# A nanobody against a Chromatiales pentapeptide repeat protein

The target was a pentapeptide repeat-containing protein from Chromatiales.

Target sequence: MPNEDQLIQFLYHGDFENFNKALEQMASRSIRGANLCGLDLRQLDAAGLDMRDCHLRRSDLRGLDLSTALLDGASIGGAKISGTLFPKNLGAEEINLSLVHGTRLRTIED

Starting nanobody, numbered sequentially along the chain: QVQLVESGGGLVQAGGSLRLSCAVSGRSVDSYAMGWFRQAPGKEREFVAGIWGRKAYTYVADSAKGRFTISRDNAKNSVYLQMDSLKPEDTALYYCAAGQWVVDANERVEGDVRYWGQGTQVTVSS

A model of the two together, with the target as the first chain:
Amino acid sequence: MPNEDQLIQFLYHGDFENFNKALEQMASRSIRGANLCGLDLRQLDAAGLDMRDCHLRRSDLRGLDLSTALLDGASIGGAKISGTLFPKNLGAEEINLSLVHGTRLRTIED
Amino acid sequence: QVQLVESGGGLVQAGGSLRLSCAVSGRSVDSYAMGWFRQAPGKEREFVAGIWGRKAYTYVADSAKGRFTISRDNAKNSVYLQMDSLKPEDTALYYCAAGQWVVDANERVEGDVRYWGQGTQVTVSS
Repeated sequence: MPNEDQLIQFLYHGDFENFNKALEQMASRSIRGANLCGLDLRQLDAAGLDMRDCHLRRSDLRGLDLSTALLDGASIGGAKISGTLFPKNLGAEEINLSLVHGTRLRTIED
Repeated sequence: QVQLVESGGGLVQAGGSLRLSCAVSGRSVDSYAMGWFRQAPGKEREFVAGIWGRKAYTYVADSAKGRFTISRDNAKNSVYLQMDSLKPEDTALYYCAAGQWVVDANERVEGDVRYWGQGTQVTVSS
């Protein structure tokens, strides 16, 4: 079985096909806390993915469906987000604050 | 406001089938993690099945794997649970749920299961 380190190495090499296969075999669908700064993540399948505390500074997130990912504590300073779908529990002001200042994303209560 | 309304519960003989429906109002069904949970008398509420993202990643709990199938119809803004080969131990109050949550391989739920239906009773007789 792949471990978290092997899983994240697929992302570093842009090998999303093997990343997705490995993720299906993992005990948990999670990359929590991963350092993904500067990576092109446009081919990531983030459905039901735990991405809490991820470092996404200057990453390319364009077109991603993050609407059902967990993003609490992640930081997206300087990321490319055109067409990115964010979870409904993250407000636009919080997303913009993280984009501009690199602050950690905080979910809202309705 | 987001509202979830379950239907399709009832009394069924062991080995039988039921199809539960969950109508979602207020928001598009594909914008949430959607799922089914159940609670039998004297037990804690437990995860049964979930569906995530526009590409519809699905996961079914081990106790129901191979017997239950979760699906989603975006045009009807609804989620379904097809339950086949029902057993008496499937007897429970079944809840539709929505929110920003994930499930791990130990079937532990993480995140915020924000919205719940009132539940629909499923009773499986021997």

Nothing was measured in a laboratory: every structure and every effect described here came from computational prediction.

## Step 1: R114H

Arg114, in the binder's CDR3 loop, lay against the target's Glu109 and Asp110. With histidine in its place, predicted binding was unchanged. His114 only grazed target Asn89 and Glu109, suggesting that the arginine's contacts had contributed little. The starting nanobody remained the working design.

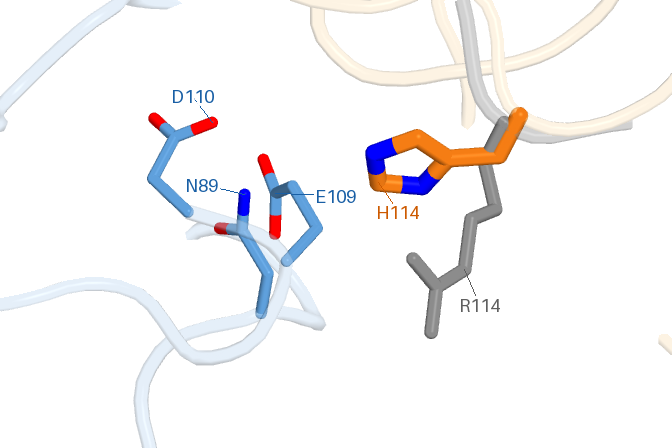
R114H, with the old side chain in gray, the new one in orange, and target Asn89, Glu109 and Asp110 in blue. Here and below, any dashes link polar atoms that lie close in one sampled model; only those that persist from model to model count as bonds in the text.

## Step 2: Y57W

Tyr57 in CDR2, which rested against target Arg29, became tryptophan. Predicted affinity increased, and the substitution was kept. Trp57 retained the Arg29 contact and also reached target Ala47, so the larger ring may have covered more surface in this setting.

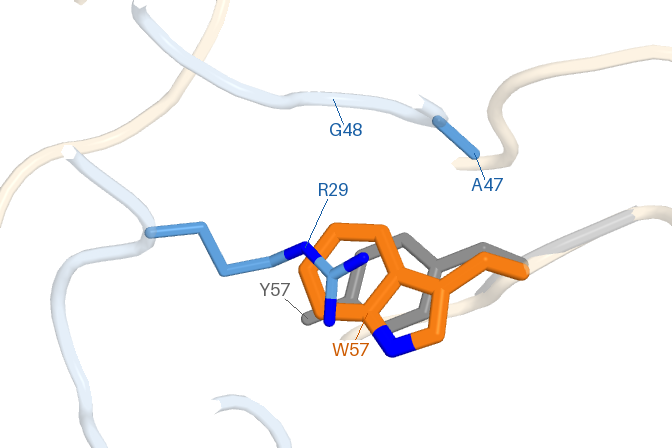
Y57W beside target Arg29, Ala47 and Gly48.

## Step 3: W52F

Phenylalanine replaced CDR2's Trp52, which covered target Ala47, Gly48 and Thr68. The variant was predicted to bind worse and was dropped. Phe52 met the same residues, and binder Ala33 gained contact with Thr68, but the smaller ring probably filled the site less completely.

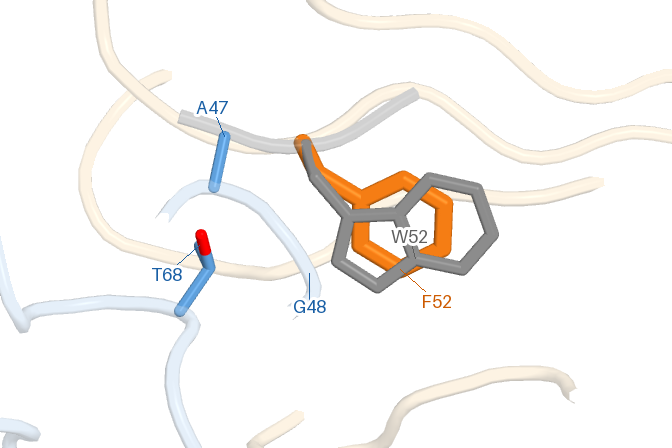
W52F with target Ala47, Gly48 and Thr68.

## Step 4: Q100T/V102N

Threonine and asparagine entered CDR3 together. Gln100 had hydrogen-bonded to the backbone of target Ser67 and touched Pro87 and Asn89, while Val102 had sat against target Gly48 and Leu70. Predicted binding was greatly reduced, and neither substitution was kept. The variant could not be placed reliably on the target. A polar amide may have suited the valine's nonpolar site poorly, but the pair did not isolate that effect.

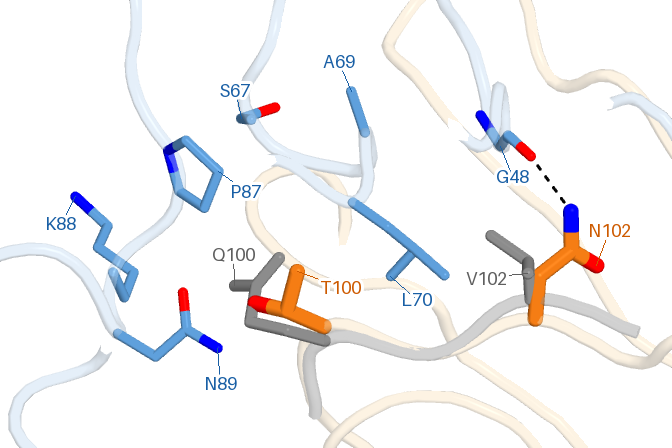
Q100T/V102N among target Gly48, Ser67, Leu70, Pro87 and Asn89.

## Step 5: V102P/V103I

Binder Val102, beside target Gly48 and Leu70, became proline, and Val103, which skimmed target Ala27, Ser28 and Arg29, became isoleucine. The modelled interface deteriorated sharply, and the pair was discarded. No dependable binding arrangement emerged. Proline could have distorted CDR3, although an effect of the isoleucine could not be excluded.

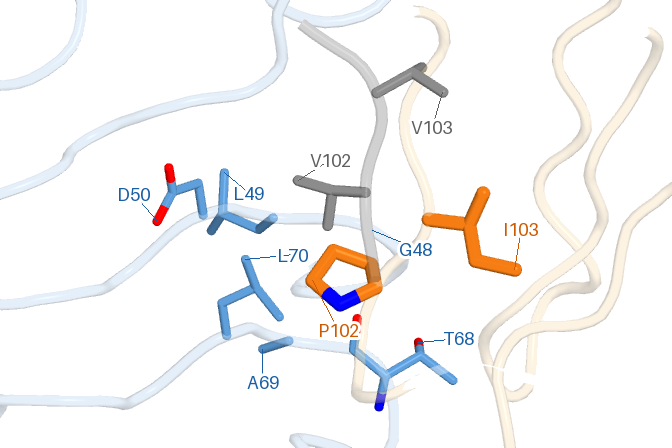
V102P/V103I overlaid on the earlier design's pose, near target Gly48, Leu49, Asp50 and Leu70.

## Step 6: G53D

Gly53 in CDR2, whose backbone hydrogen-bonded to target Thr68, was changed to aspartate. Predicted affinity decreased steeply, so glycine stayed. Asp53 touched target Ala47 and lay near the similarly charged Asp45. The Thr68 bond disappeared, as did the backbone hydrogen bond from binder Arg54 to target Asp65. Both repulsion and crowding were plausible causes.

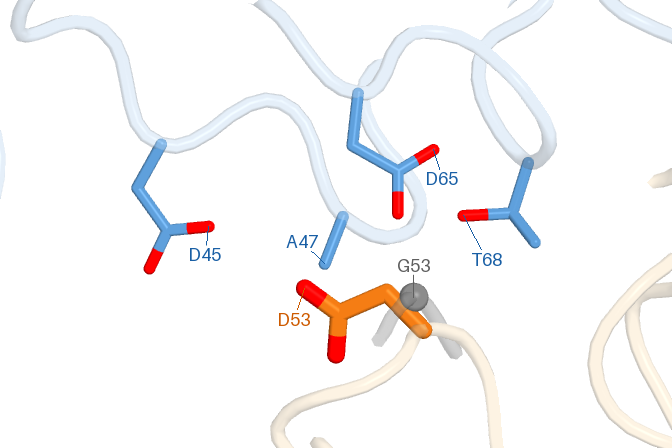
G53D with target Asp45, Ala47, Asp65 and Thr68.

## Step 7: Y32V/G53N

Valine replaced CDR1's Tyr32, which leaned on target Lys88, and asparagine replaced Gly53, the partner of target Thr68. This design was predicted to bind far worse and was set aside. Val32 scarcely reached Thr68, while Asn53 met target Ala47 without preserving the glycine's hydrogen bond. Binder Arg54 lost its hold on target Asp65, and binder Arg27 came to rest against Lys88. The resemblance to step 6 suggested that even a neutral side chain at 53 disturbed CDR2, though losing the tyrosine may also have mattered.

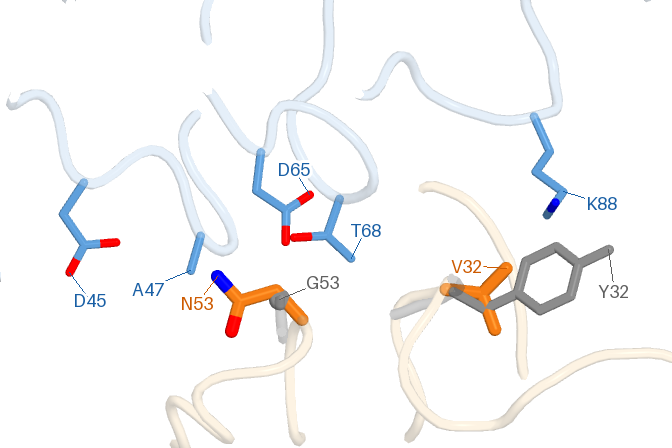
Y32V/G53N with target Asp45, Ala47, Asp65, Thr68 and Lys88.

## Step 8: R54N

Binder Arg54 touched target Asp65 and Leu85 and made a backbone hydrogen bond to Asp65. Asparagine left predicted affinity about the same and was not adopted. Asn54 lost Leu85 but kept both interactions with Asp65, which implied that the long, charged side chain was dispensable.

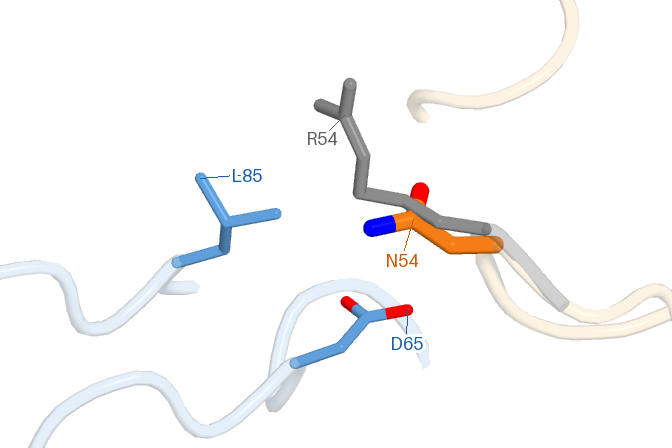
R54N beside target Asp65 and Leu85.

## Step 9: G53L

Leucine was placed at binder position 53, where glycine bonded to target Thr68. Predicted binding was severely reduced, and the substitution was rejected. The complex had no well-defined arrangement. Acidic, polar and hydrophobic residues had now all accompanied large losses here, pointing to a lack of room or a backbone shape that needed glycine.

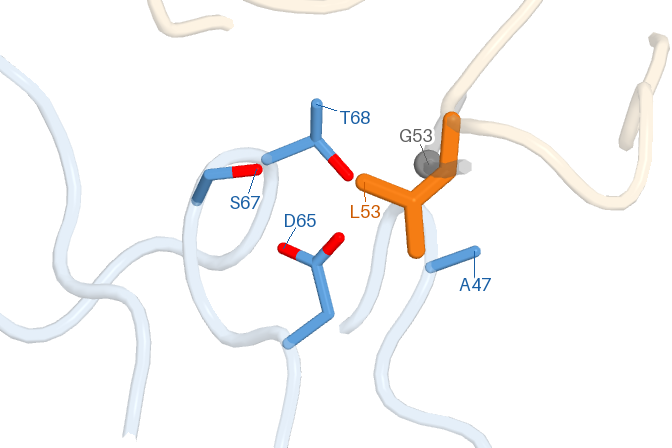
G53L among target Ala47, Asp65, Ser67 and Thr68.

## Step 10: S31G/W57Y

Ser31 in CDR1, in contact with target Lys88, became glycine, while Trp57, against target Arg29 and Ala47, reverted to tyrosine. Predicted binding was essentially unchanged, and the working design stood. Gly31 only brushed target Ser67, Thr68 and Lys88, and Tyr57 kept Arg29 alone. The contacts did not explain why undoing step 2 carried no evident cost.

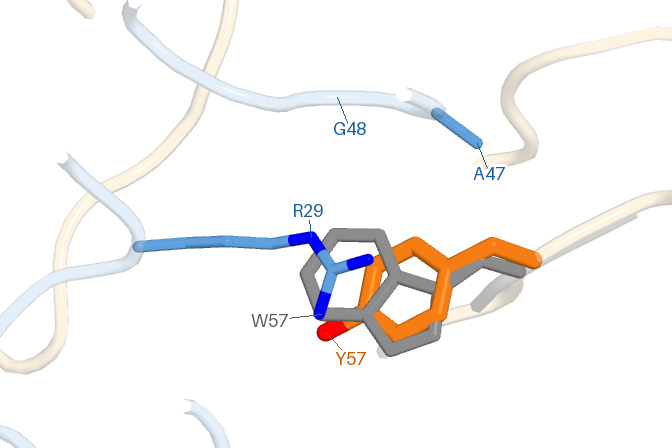
W57Y with target Arg29, Ala47 and Gly48.

## Step 11: Q100T/D112R

In CDR3, threonine replaced Gln100, which contacted target Ser67, Pro87 and Asn89, and arginine replaced Asp112, which had no consistent partner. The modelled interface improved, and both substitutions entered the working design.

Thr100 stayed against Pro87 and Asn89 without the Ser67 hydrogen bond, and Arg112 just reached target Glu109. Binder Ala33 gained target Thr68, while binder Arg114 lost target Asp110. The charge reversal may have suited the target's acidic C-terminus, but neither substitution could be credited alone. The tolerance of Thr100 here made V102N the likelier cause of the loss in step 4.

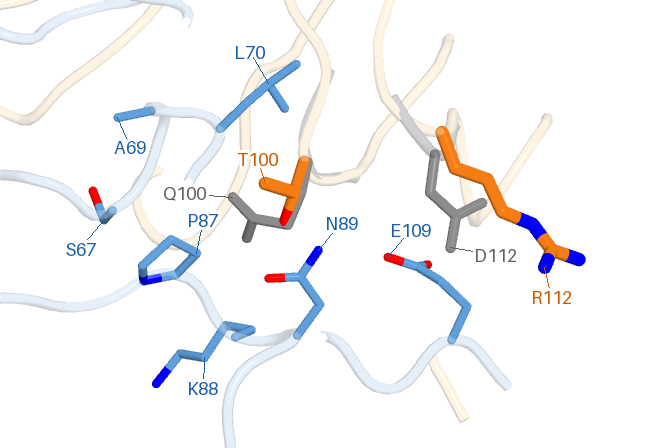
Q100T/D112R with target Ser67, Pro87, Asn89 and Glu109.

## Step 12: R27M/R54G

Binder Arg27, near the likewise positive target Lys88, became methionine, and Arg54, against target Asp65 and Leu85, became glycine. Predicted affinity held steady, and the pair was not carried forward. Met27 made no lasting contact, and binder Ser31 and Ala33 lost theirs with target Lys88 and Thr68. Gly54 still bonded to Asp65, supporting the idea that this position worked mainly through its backbone.

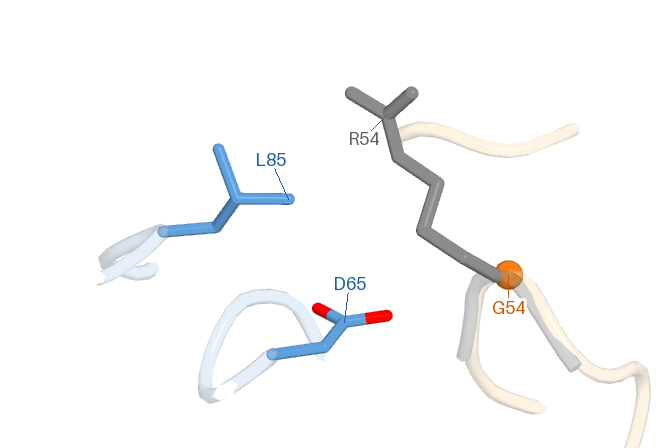
R54G beside target Asp65 and Leu85.

## Step 13: D30S

Asp30 in CDR1, in marginal contact with target Ser67, was exchanged for serine. Predicted binding was unchanged, and aspartate was retained. Ser30 approached Ser67 just as lightly, consistent with a peripheral position.

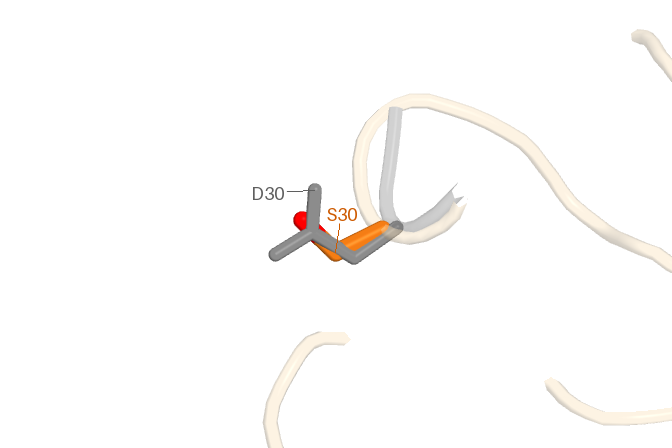
D30S, with no target residue close enough to be drawn.

## Step 14: V102T

Binder Val102, lying against target Gly48 and Leu70, became the similarly shaped threonine. Predicted affinity decreased, so valine stayed. Thr102 preserved both contacts and added a hydrogen bond to the Gly48 backbone, while binder Tyr59 lost contact with target Ala27. The new bond probably did not repay the cost of removing a hydroxyl group from water.

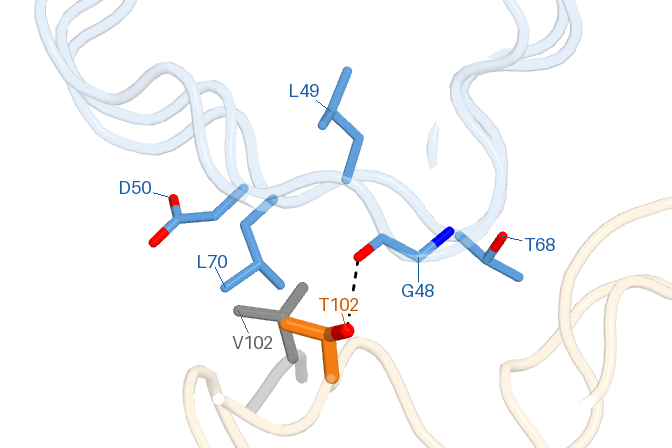
V102T among target Gly48, Leu49, Asp50, Thr68 and Leu70.

## Step 15: G111L

Leucine replaced Gly111, a CDR3 residue that lightly touched target Leu70. The variant was predicted to bind much worse and was abandoned. Its position on the target was uncertain, leaving no contacts to interpret. Glycine may have allowed a loop shape or close approach that leucine could not.

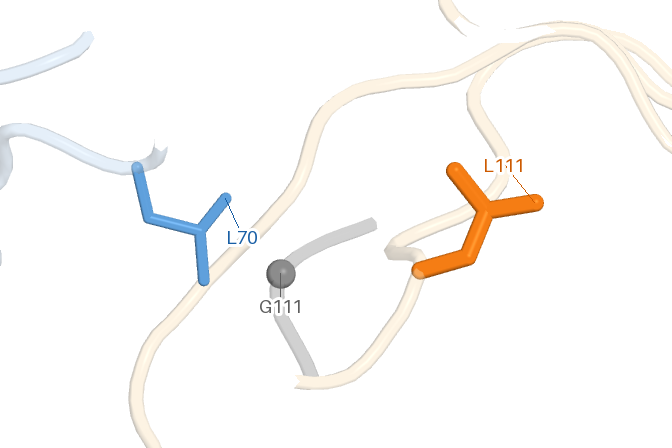
G111L overlaid on the earlier design's pose, beside target Leu70.

## Step 16: W57Y

Binder Trp57, against target Arg29 and Ala47, reverted to tyrosine, this time alone. The modelled interface was about as good as before, and tryptophan remained. Tyr57 held Arg29 but not Ala47, and binder Ser31 lost target Lys88. The advantage seen in step 2 apparently depended on the surrounding sequence or was not robust.

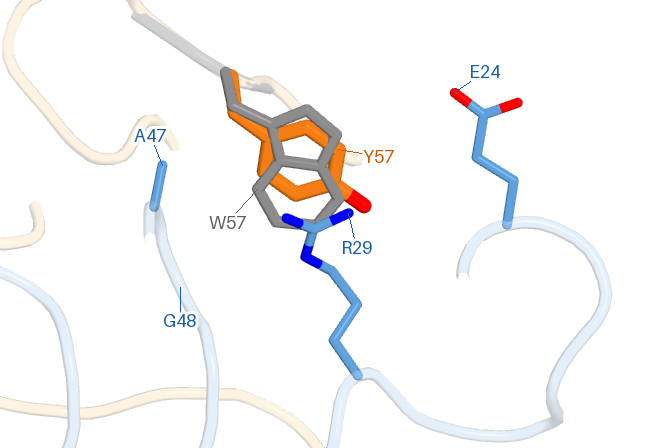
W57Y with target Glu24, Arg29, Ala47 and Gly48.

## Step 17: W52L

Binder Trp52, spanning target Ala47, Gly48 and Thr68, was changed to leucine. A large decrease in predicted affinity followed, and tryptophan was kept. No trustworthy placement was found for the variant. Together with the milder loss for phenylalanine, this suggested that the patch favored a broad, flat ring over hydrophobicity alone.

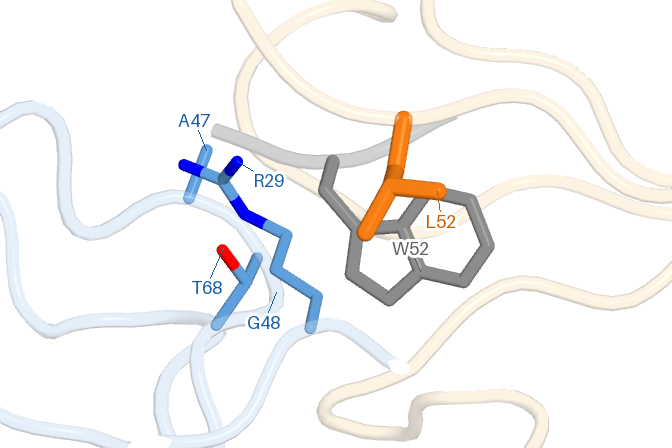
W52L with target Arg29, Ala47, Gly48 and Thr68.

## Step 18: V102L

Leucine took the place of binder Val102, next to target Gly48 and Leu70. The modelled interface deteriorated greatly, and the substitution was discarded. The nanobody had no convincing orientation on the target. Since leucine is also nonpolar, its extra length or different branching was the likely difficulty.

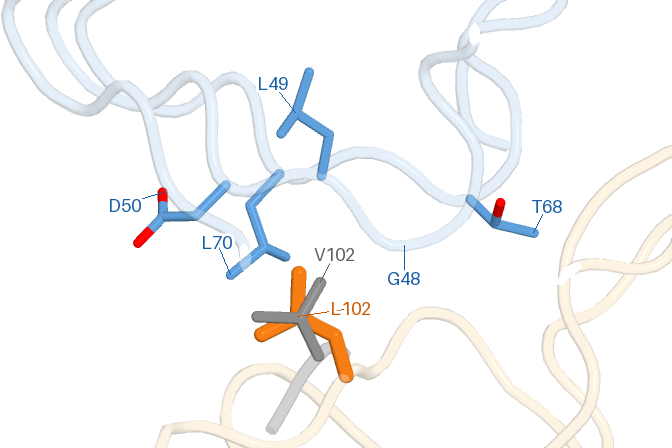
V102L among target Gly48, Leu49, Asp50, Thr68 and Leu70.

## Step 19: K55S

Lys55 in CDR2, which had no stable contact with the target, became serine. Predicted binding improved, and the substitution was adopted. Ser55 hydrogen-bonded to target Asp45. Elsewhere, binder Ala105 gained contact with target Ala27 as binder Tyr59 lost it, and Ser31 left target Lys88. The short serine probably presented a better-placed partner to Asp45 than the flexible lysine had, despite the latter's complementary charge.

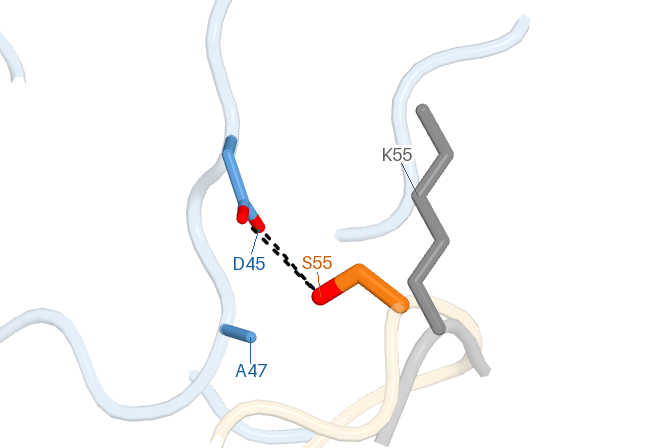
K55S beside target Asp45 and Ala47.

## The final design: K55S/Y57W/Q100T/D112R

The working design after step 19 was the best overall. It was predicted to bind far better than the starting nanobody, and its interface was modelled with confidence.

Final sequence: QVQLVESGGGLVQAGGSLRLSCAVSGRSVDSYAMGWFRQAPGKEREFVAGIWGRSAWTYVADSAKGRFTISRDNAKNSVYLQMDSLKPEDTALYYCAAGTWVVDANERVEGRVRYWGQGTQVTVSS

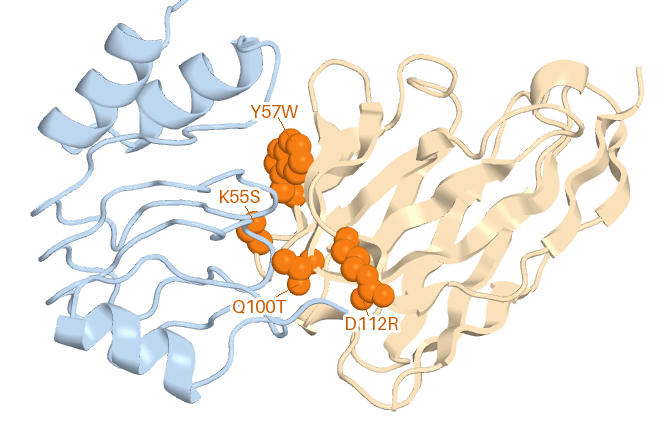
The whole final complex, with the target in pale blue, the binder in pale orange, and side chains that differ from the start as orange spheres.

## What the predictions favored

The predicted interface depended most clearly on three binder residues gathered around target Ala47, Gly48, Thr68 and Leu70. Position 52 favored tryptophan's broad ring, position 53 a glycine with its backbone bonded to Thr68, and position 102 the compact, nonpolar valine. Binder Gly111 also appeared important, although only leucine was tried there.

Around this center, the target's acidic residues offered polar partners. Asp45 accepted a hydrogen bond from a small hydroxyl side chain at binder position 55, and Asp65 bonded to the backbone at 54 with every residue tried. In the final model, binder Arg112, introduced together with Thr100, lay against target Glu109 and formed a salt bridge with Asp110. Another salt bridge, from binder Glu110 to target Arg52, was present at both start and finish but was never probed.

Binder positions 27, 30, 31, 54 and 114 tolerated the substitutions tried, some only in pairs, and either aromatic residue served at 57, with tryptophan preferred in one setting. The predictions argued against shrinking Trp52, adding a side chain at Gly53, adding bulk at Gly111, or making Val102 larger or more polar, even when that supplied an extra hydrogen bond.